# Reading a minibinder interface with Ferredoxin II

The target is Ferredoxin II, a member of a family of iron–sulfur electron carriers. Its binding site here is mostly a stretch of loop, with a few helical residues alongside.

Target sequence: MPTSLPTLVERLDRLLPQTQCGQCGFDGCRPYAQAMAEGKATIDHCPPGGDAGARALAQVLQVPARPYDRSRGTHLPPQVAWIVEADCIGCTKCIQACPVDAIVGGAKHMHTVIAPLCTGCELCVPACPVDCIELRVVG

Starting minibinder, 86 residues: SNHMSAEEDVREMRRIMRSLSRISMRAIRQGNKEDLKAAINVMDRILNDFSKRIEAQHDKKAIREMKRFLREELKEVKMFKKALNQ

A model of the two together, with the target as the first chain:
């Protein structure tokens, strides 16, 4: 039974790393998933997903696997943002920068990253006015 | 150290706890125990820090307001912890 277009979009979107980084040329991960489902984009546009991500997308779409397009960026080992709380001033700019809402905190309060939610996109790093956000490799 | 009124503190804590509650509810719907556990650990840490701020508070009205908030939020955390164990 053929998969409906909305179901296919959901399956593809769930395979994307949800970095919302725009490296694929689309305005978020779901627009890229939509374009792939409609046959308007190939499976190799997502550097954060790496070659493994490209293979998973190819399997869902039943197309030949290809390495991700390295001209769009470099796949890096999994890493997460980590806030040096002692240096944090509680300005909330990192929360505003996070496209996946992995950072919780409030004005003049503790800020912390919910590590399993973090995609490693680094968008919060330049947002911090006191440079208190580090990237730490996972496993 | 930050200086803020108890009202400001509770307001910001409520925002933080609402965000953590949304994350926790989503994790439950998805059966994602790792996300749920991570959110609960943050809830525990931030509420522990809040409890210490109550102990440093001198204004009796502020203490009552802050303790009421803490009791309500601890009930919610307990509910999420029960869900984690299912």
């Amino acid at each position: 039974m053929p998969t409906s277009l909305p179901t296919l979009v959901e399956r593809l979107d769930r395979l994307l790393p949800q970095t919302q980084c725009g490296q694929c040329g689309f305005d978020g991960c779901r627009p890229y998933a939509q374009a792939m489902a409609e046959g308007k984009a190939t499976i190799d546009h997502c550097p954060p997903g790496g070659d493994a991500g490209a293979r998973a997308l190819a399997q869902v779409l039943q197309v030949p696997a290809r390495p991700y397009d390295r001209s769009r960026g470099t796949h890096l080992p999994p890493q997460v943002a980590w806030i040096v709380e002692a240096d944090c001033i509680g300005c909330t700019k990192c929360i505003q920068a996070c496209p996946v809402d992995a950072i919780v905190g409030g004005a003049k309060h503790m800020h912390t990253v919910i590590a399993p939610l973090c995609t490693g996109c680094e968008l919060c790093v330049p947002a911090c006015p006191v440079d208190c956000i580090e990237l730490r490799v996972v496993g | 150290s930050n200086h803020m009124s108890a009202e400001e503190d509770v307001r910001e804590m409520r925002r933080i706890m609402r965000s953590l509650s949304r994350i926790s509810m989503r994790a439950i719907r998805q059966g994602n125990k790792e996300d749920l556990k991570a959110a609960i650990n943050v809830m525990d840490r931030i509420l522990n820090d809040f409890s210490k701020r109550i102990e440093a508070q001198h204004d009796k009205k502020a203490i009552r307001e802050m303790k009421r908030f803490l009791r309500e939020e601890l009930k919610e955390v307990k509910m999420f912890k029960k869900a984690l164990n299912q």

The site comprises target loop residues D101 and I103 through I114, plus helical E85, P116 and L117. Every structure and binding verdict below comes from computation rather than experiment. Each mutant is made from, and compared with, the best design so far, called the parent.

## 1. E12R

Binder E12, in helix 1, hydrogen-bonds to the backbone of target A107 and rests against H109. What happens to affinity when E12R is introduced?

Predicted affinity falls sharply. No reliable bound structure emerges, but a long, positive side chain may suit the loop around target K108 and H109 poorly.

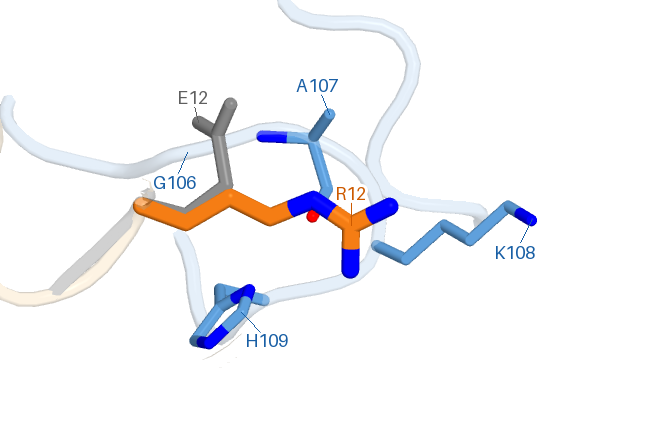
E12R overlaid on the parent's pose near target G106, A107, K108 and H109, with the old side chain gray, the new one orange and target residues blue. Only one of the repeated predictions is pictured each time, with dashes for its possible hydrogen bonds; a bond that most other predictions lack is treated as absent in the text.

## 2. I23Y/D35K

Binder I23, in helix 1, contacts target L117, while D35, in helix 2, grazes target P116 and L117. Is I23Y/D35K a better binder than the parent?

No, it is predicted to be far poorer, and its placement is uncertain. Added bulk or reversed charge beside this nonpolar patch could be responsible.

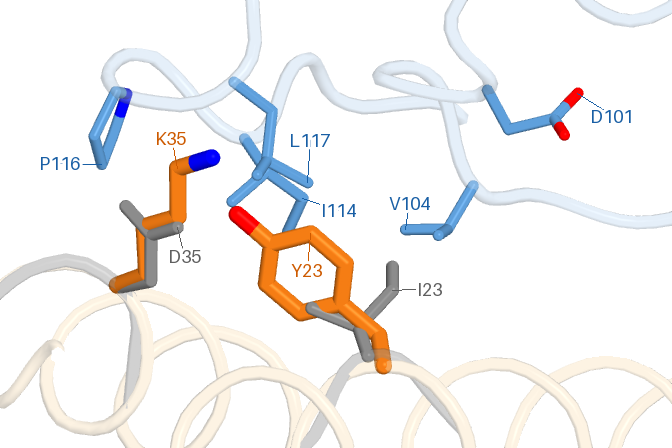
I23Y/D35K overlaid on the parent's pose near target V104, I114, P116 and L117.

## 3. R45K

Binder R45, in helix 2, forms a salt bridge with target E85, touches M110 and hydrogen-bonds to T112. What does R45K do to binding?

It weakens predicted binding, leaving no dependable pose. Lysine keeps the charge but may be unable to reach both polar partners as arginine's broad tip does.

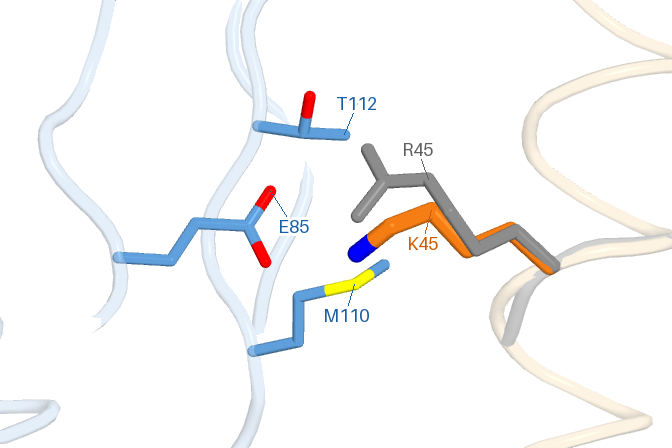
R45K overlaid on the parent's pose near target E85, M110 and T112.

## 4. E12D

Suppose E12D shortens the binder glutamate that reaches target H109 and the A107 backbone. Would that be an upgrade?

No, it is a large predicted downgrade, with no trustworthy geometry. Negative charge alone is evidently insufficient, and aspartate may hold it where it finds no partner.

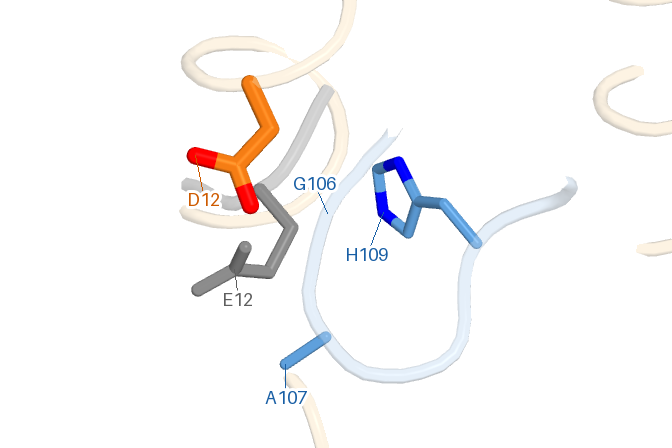
E12D beside target G106, A107 and H109.

## 5. M4Y/A39I

Binder M4, in the opening loop, lies against target K108 and H109, while A39, in helix 2, only brushes target I114. What affinity change is expected for M4Y/A39I?

A large decrease is expected. Either bigger side chain might crowd the interface, but the pose is unresolved and neither substitution is tested alone.

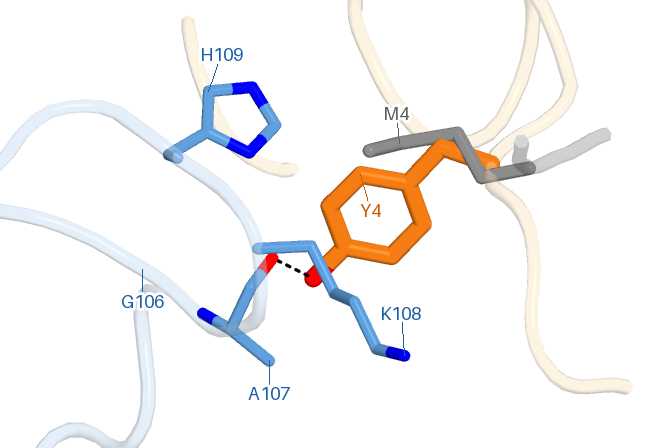
M4Y beside target G106, A107, K108 and H109.

## 6. R45V

Binder R45 engages target E85, M110 and T112. What happens to affinity with R45V?

Computed affinity falls steeply, and no clear pose is found. Valine offers neither charge nor a side-chain hydrogen bond, which probably explains why it fares worse than lysine.

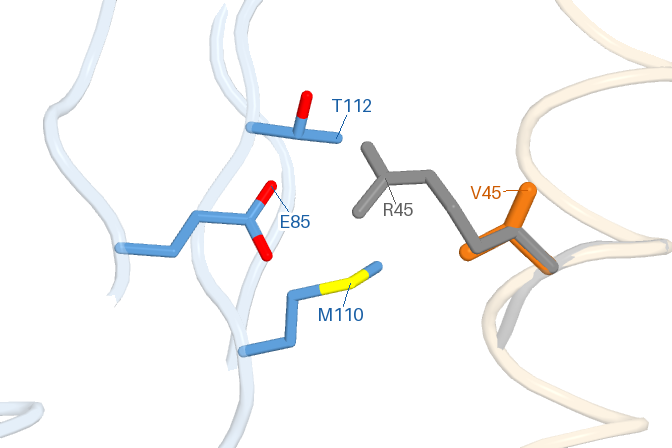
R45V overlaid on the parent's pose near target E85, M110 and T112.

## 7. D9Y/R45K

Binder D9, in helix 1, hydrogen-bonds to target H109, and R45 spans target E85, M110 and T112. Does D9Y/R45K bind better than the parent?

No, it is modelled as much poorer and cannot be placed reliably. The drop exceeds that of R45K alone, suggesting an extra cost from disturbing the bond to target H109.

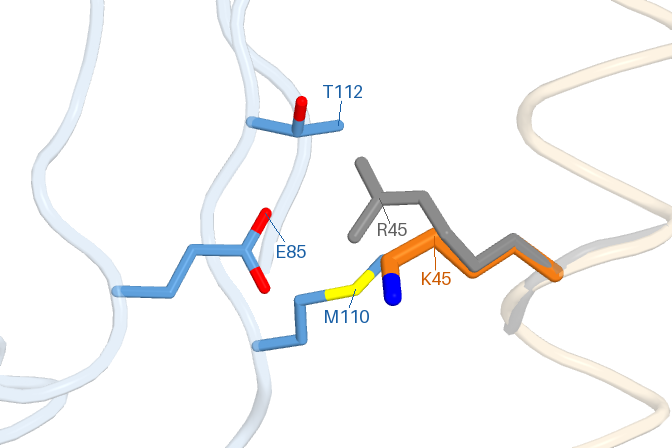
R45K of the double mutant, overlaid on the parent's pose near target E85, M110 and T112.

## 8. S19K

Binder S19, in helix 1, scarcely reaches target V104. What does S19K do to binding?

It strengthens predicted binding. K19 forms a salt bridge with target D101, hydrogen-bonds to the I103 backbone and lies along V104. Lysine's length and charge likely make this possible, outweighing binder V42's lost contact with target I114. This mutant replaces the starting design as parent.

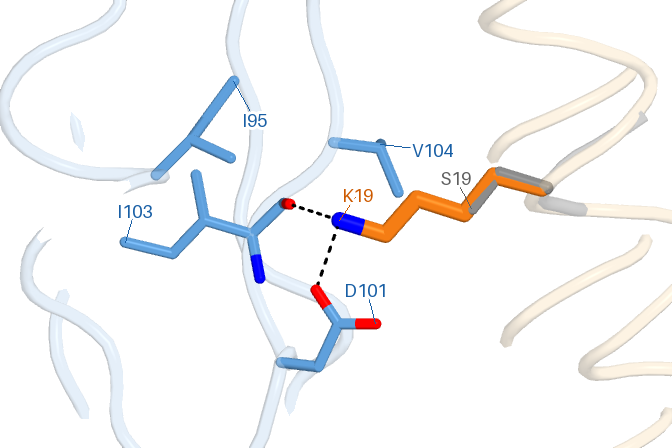
S19K near target D101, I103 and V104, with the old binder overlaid on the new pose.

## 9. I46H

Binder I46, in helix 2, sits against target M110. Would swapping in I46H be an upgrade?

Yes, a predicted upgrade, and it is carried forward. H46 keeps target M110, reaches V104 and hydrogen-bonds to T112, so a compact polar ring seems to suit this mixed surface. Binder D49 also gains target M110, while binder R45 loses it and M4 leaves target H109.

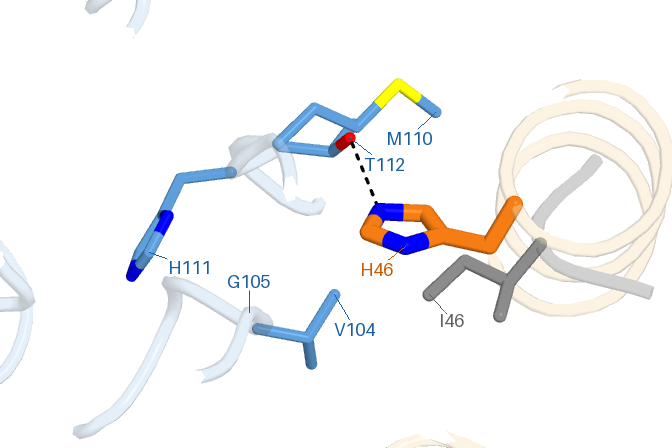
I46H beside target V104, M110 and T112.

## 10. E12M

Binder E12 now touches target G106, A107 and H109 and still bonds to the A107 backbone. What is the expected affinity change for E12M?

None to speak of is predicted, so the parent stays. Methionine keeps the packing without the hydrogen bond. Arginine and aspartate therefore probably suffer from badly placed charge more than from losing that bond.

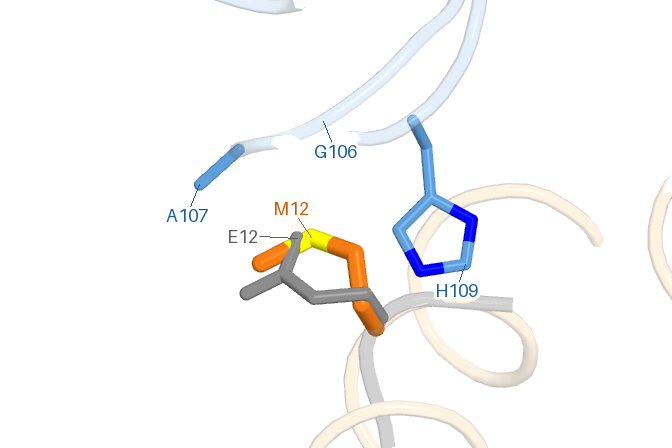
E12M beside target G106, A107 and H109.

## 11. E12V/D35V

Binder E12 meets target G106, A107 and H109, and D35 now rests on target P116. What happens to affinity with E12V/D35V?

Predicted affinity rises, and both substitutions join the parent. V12 gives up target A107 but keeps G106 and H109, while V35 covers target P116 and L117. Binder D9 gains packing against target H109, as does I23 against target I114, and binder R26 no longer lies near the like-charged target R55. A better nonpolar match is plausible, though neither valine can be credited alone.

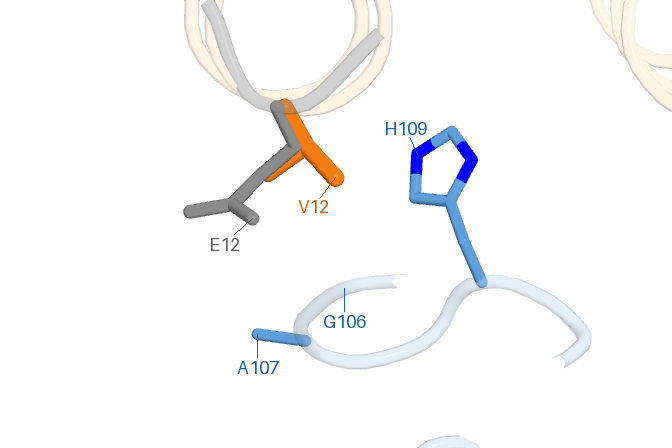
E12V beside target G106, A107 and H109.

## 12. I23V

Binder I23 contacts target I114 and L117. Is the I23V version a better binder?

No, the two are predicted to be on par, and I23 stays. Valine keeps target I114 but loses L117. New contacts from binder L20 to target I114 and from H46 to target V104 may compensate.

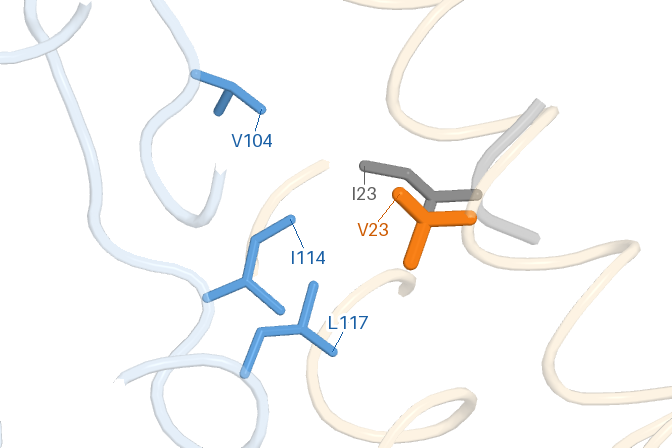
I23V beside target V104, I114 and L117.

## 13. R45K

In this parent, binder R45 retains just its salt bridge with target E85. What does R45K do to binding now?

Predicted binding holds steady, and R45 stays. Lysine preserves the bridge and leans on target E85 and M110. The contrast with mutant 3 may arise because binder H46 now supplies the hydrogen bond to target T112, leaving charge as position 45's main job.

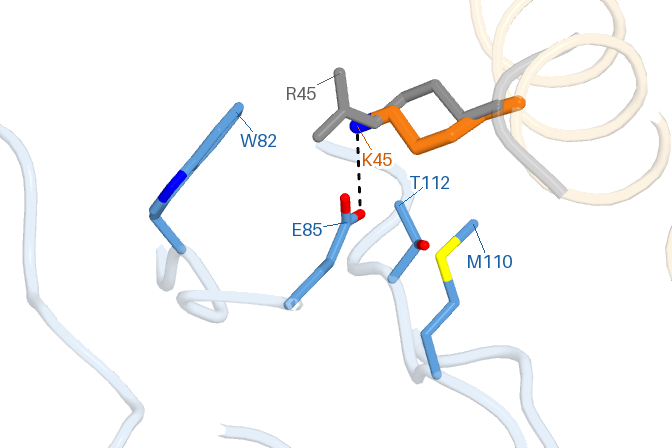
R45K beside target W82, E85, M110 and T112.

## 14. R53T

Binder R53, in helix 2, hydrogen-bonds to the backbone of target K108 and presses against H109. Would R53T be an upgrade?

No, a predicted downgrade. Threonine makes no lasting target contact, probably because it is too short. Binder H46 also loses its bond to target T112, and reshuffled packing elsewhere apparently fails to compensate.

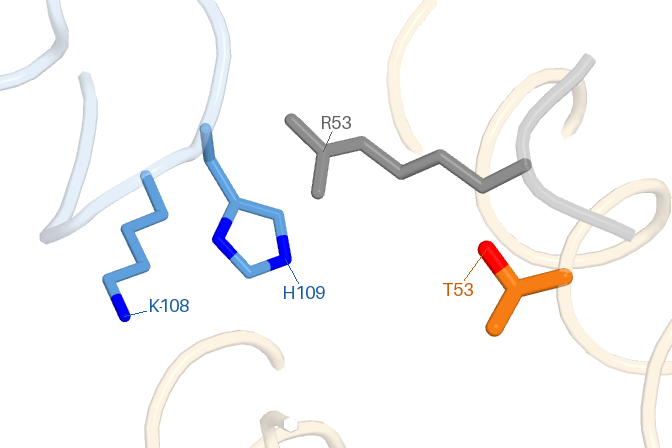
R53T beside target K108 and H109.

## 15. D9N/V12L

Binder D9 touches and hydrogen-bonds to target H109, while V12 contacts target G106 and H109. What affinity change is expected for D9N/V12L?

A decrease is expected. N9 has no stable hold on the target, whereas L12 keeps valine's partners and binder H46 gains target V104. The lost aspartate bond is the likelier cause, but leucine's bulk cannot be excluded.

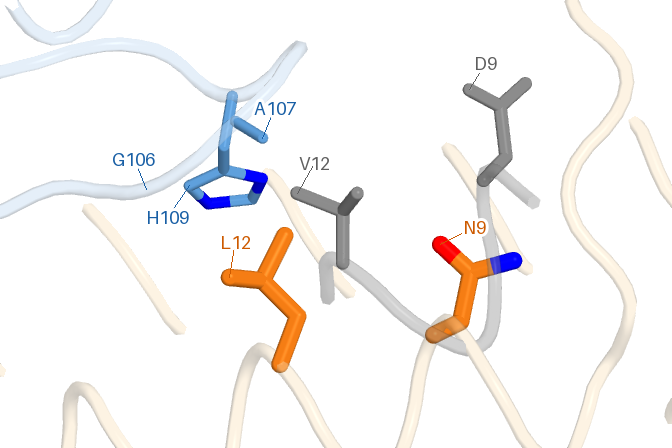
D9N/V12L beside target G106, A107 and H109.

## 16. N2E

Binder N2, in the opening loop, only skims target K108. What happens to affinity when N2E is introduced?

Computed affinity holds steady, so N2 remains. Glutamate finds no persistent partner, perhaps because the chain end is too mobile to sustain a salt bridge.

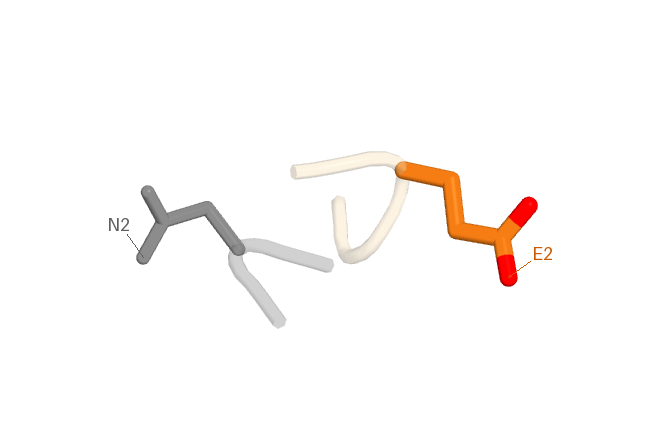
N2E with the old binder overlaid on the new pose and no target residue near enough to draw.

## 17. E34H

Binder E34, in helix 2, lies against target P116. Does E34H make a better binder?

No, it is modelled as level with the parent, which is kept. Histidine also meets target P116, suggesting that this contact needs no negative charge. Binder I23 loses target I114 at no evident cost.

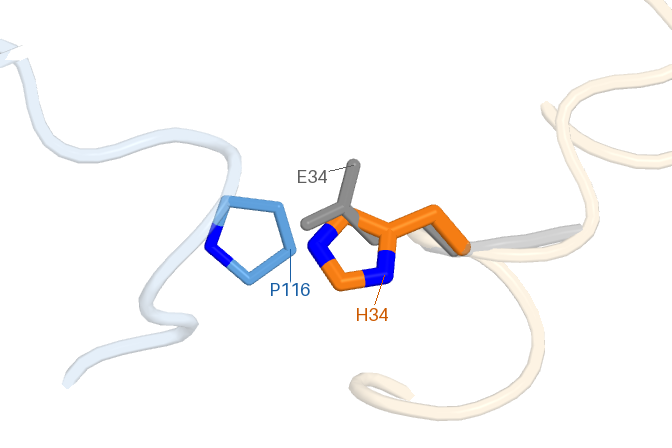
E34H beside target P116, with the old binder overlaid on the new pose.

## 18. H46W

Binder H46 touches target M110 and hydrogen-bonds to T112. What does H46W do to binding?

It greatly weakens predicted binding. Tryptophan contacts target G105, H109 and M110 but makes no bond to T112, which binder R45 picks up. Binder R53 loses its bond to the target K108 backbone, and packing by binder D9 and I23 thins. The larger ring probably disturbs the fit around the loop.

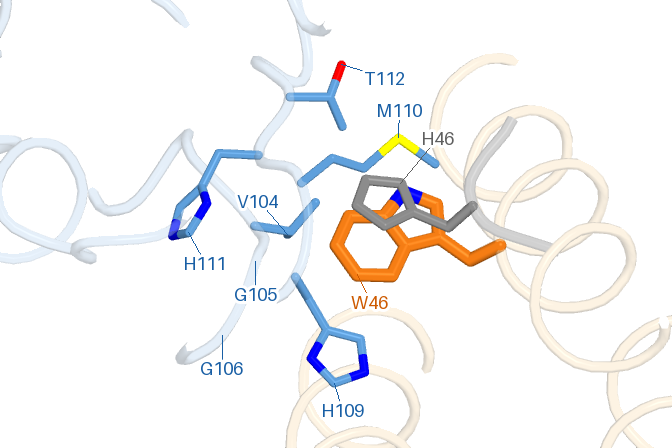
H46W beside target G105, H109, M110 and T112.

## What this target wants from a binder

The best design is mutant 11, which carries E12V/S19K/D35V/I46H. It is predicted to bind far better than the start, and its interface is modelled with confidence.

Final sequence: SNHMSAEEDVRVMRRIMRKLSRISMRAIRQGNKEVLKAAINVMDRHLNDFSKRIEAQHDKKAIREMKRFLREELKEVKMFKKALNQ

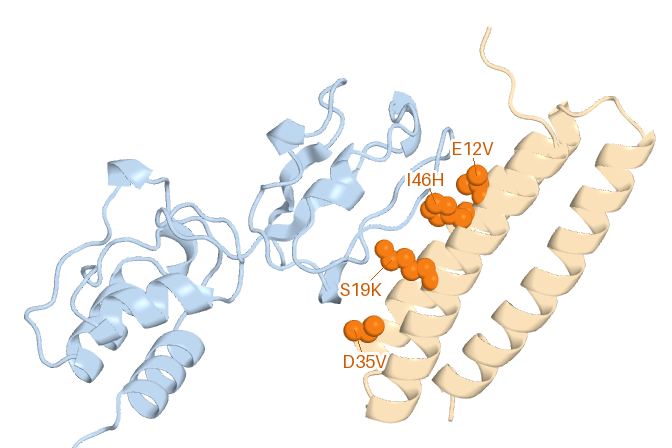
The final complex, with the target pale blue, the binder pale orange and side chains that differ from the start as orange spheres.

The predictions favor two helices that combine nonpolar packing with well-placed polar anchors. On helix 1, lysine at 19 reaches target D101 and the I103 backbone, and aspartate at 9 appears preferred for target H109. On helix 2, histidine at 46 fits target M110 and T112, and arginine at 53 reaches the target K108 backbone. Position 45 favors a positive charge for target E85, with lysine matching arginine only in the later parent.

Between these anchors, binder M13, I16, L20 and I23 supply nonpolar packing, and valines at 12 and 35 are favored as a pair. Binder positions 2 and 34 tolerate the changes tried, and 23 accepts valine.

The predictions disfavor arginine or aspartate at 12, short side chains at 45 or 53, and tryptophan at 46. Tyrosine at 4, 9 or 23 also deserves caution, although each appears only alongside another substitution.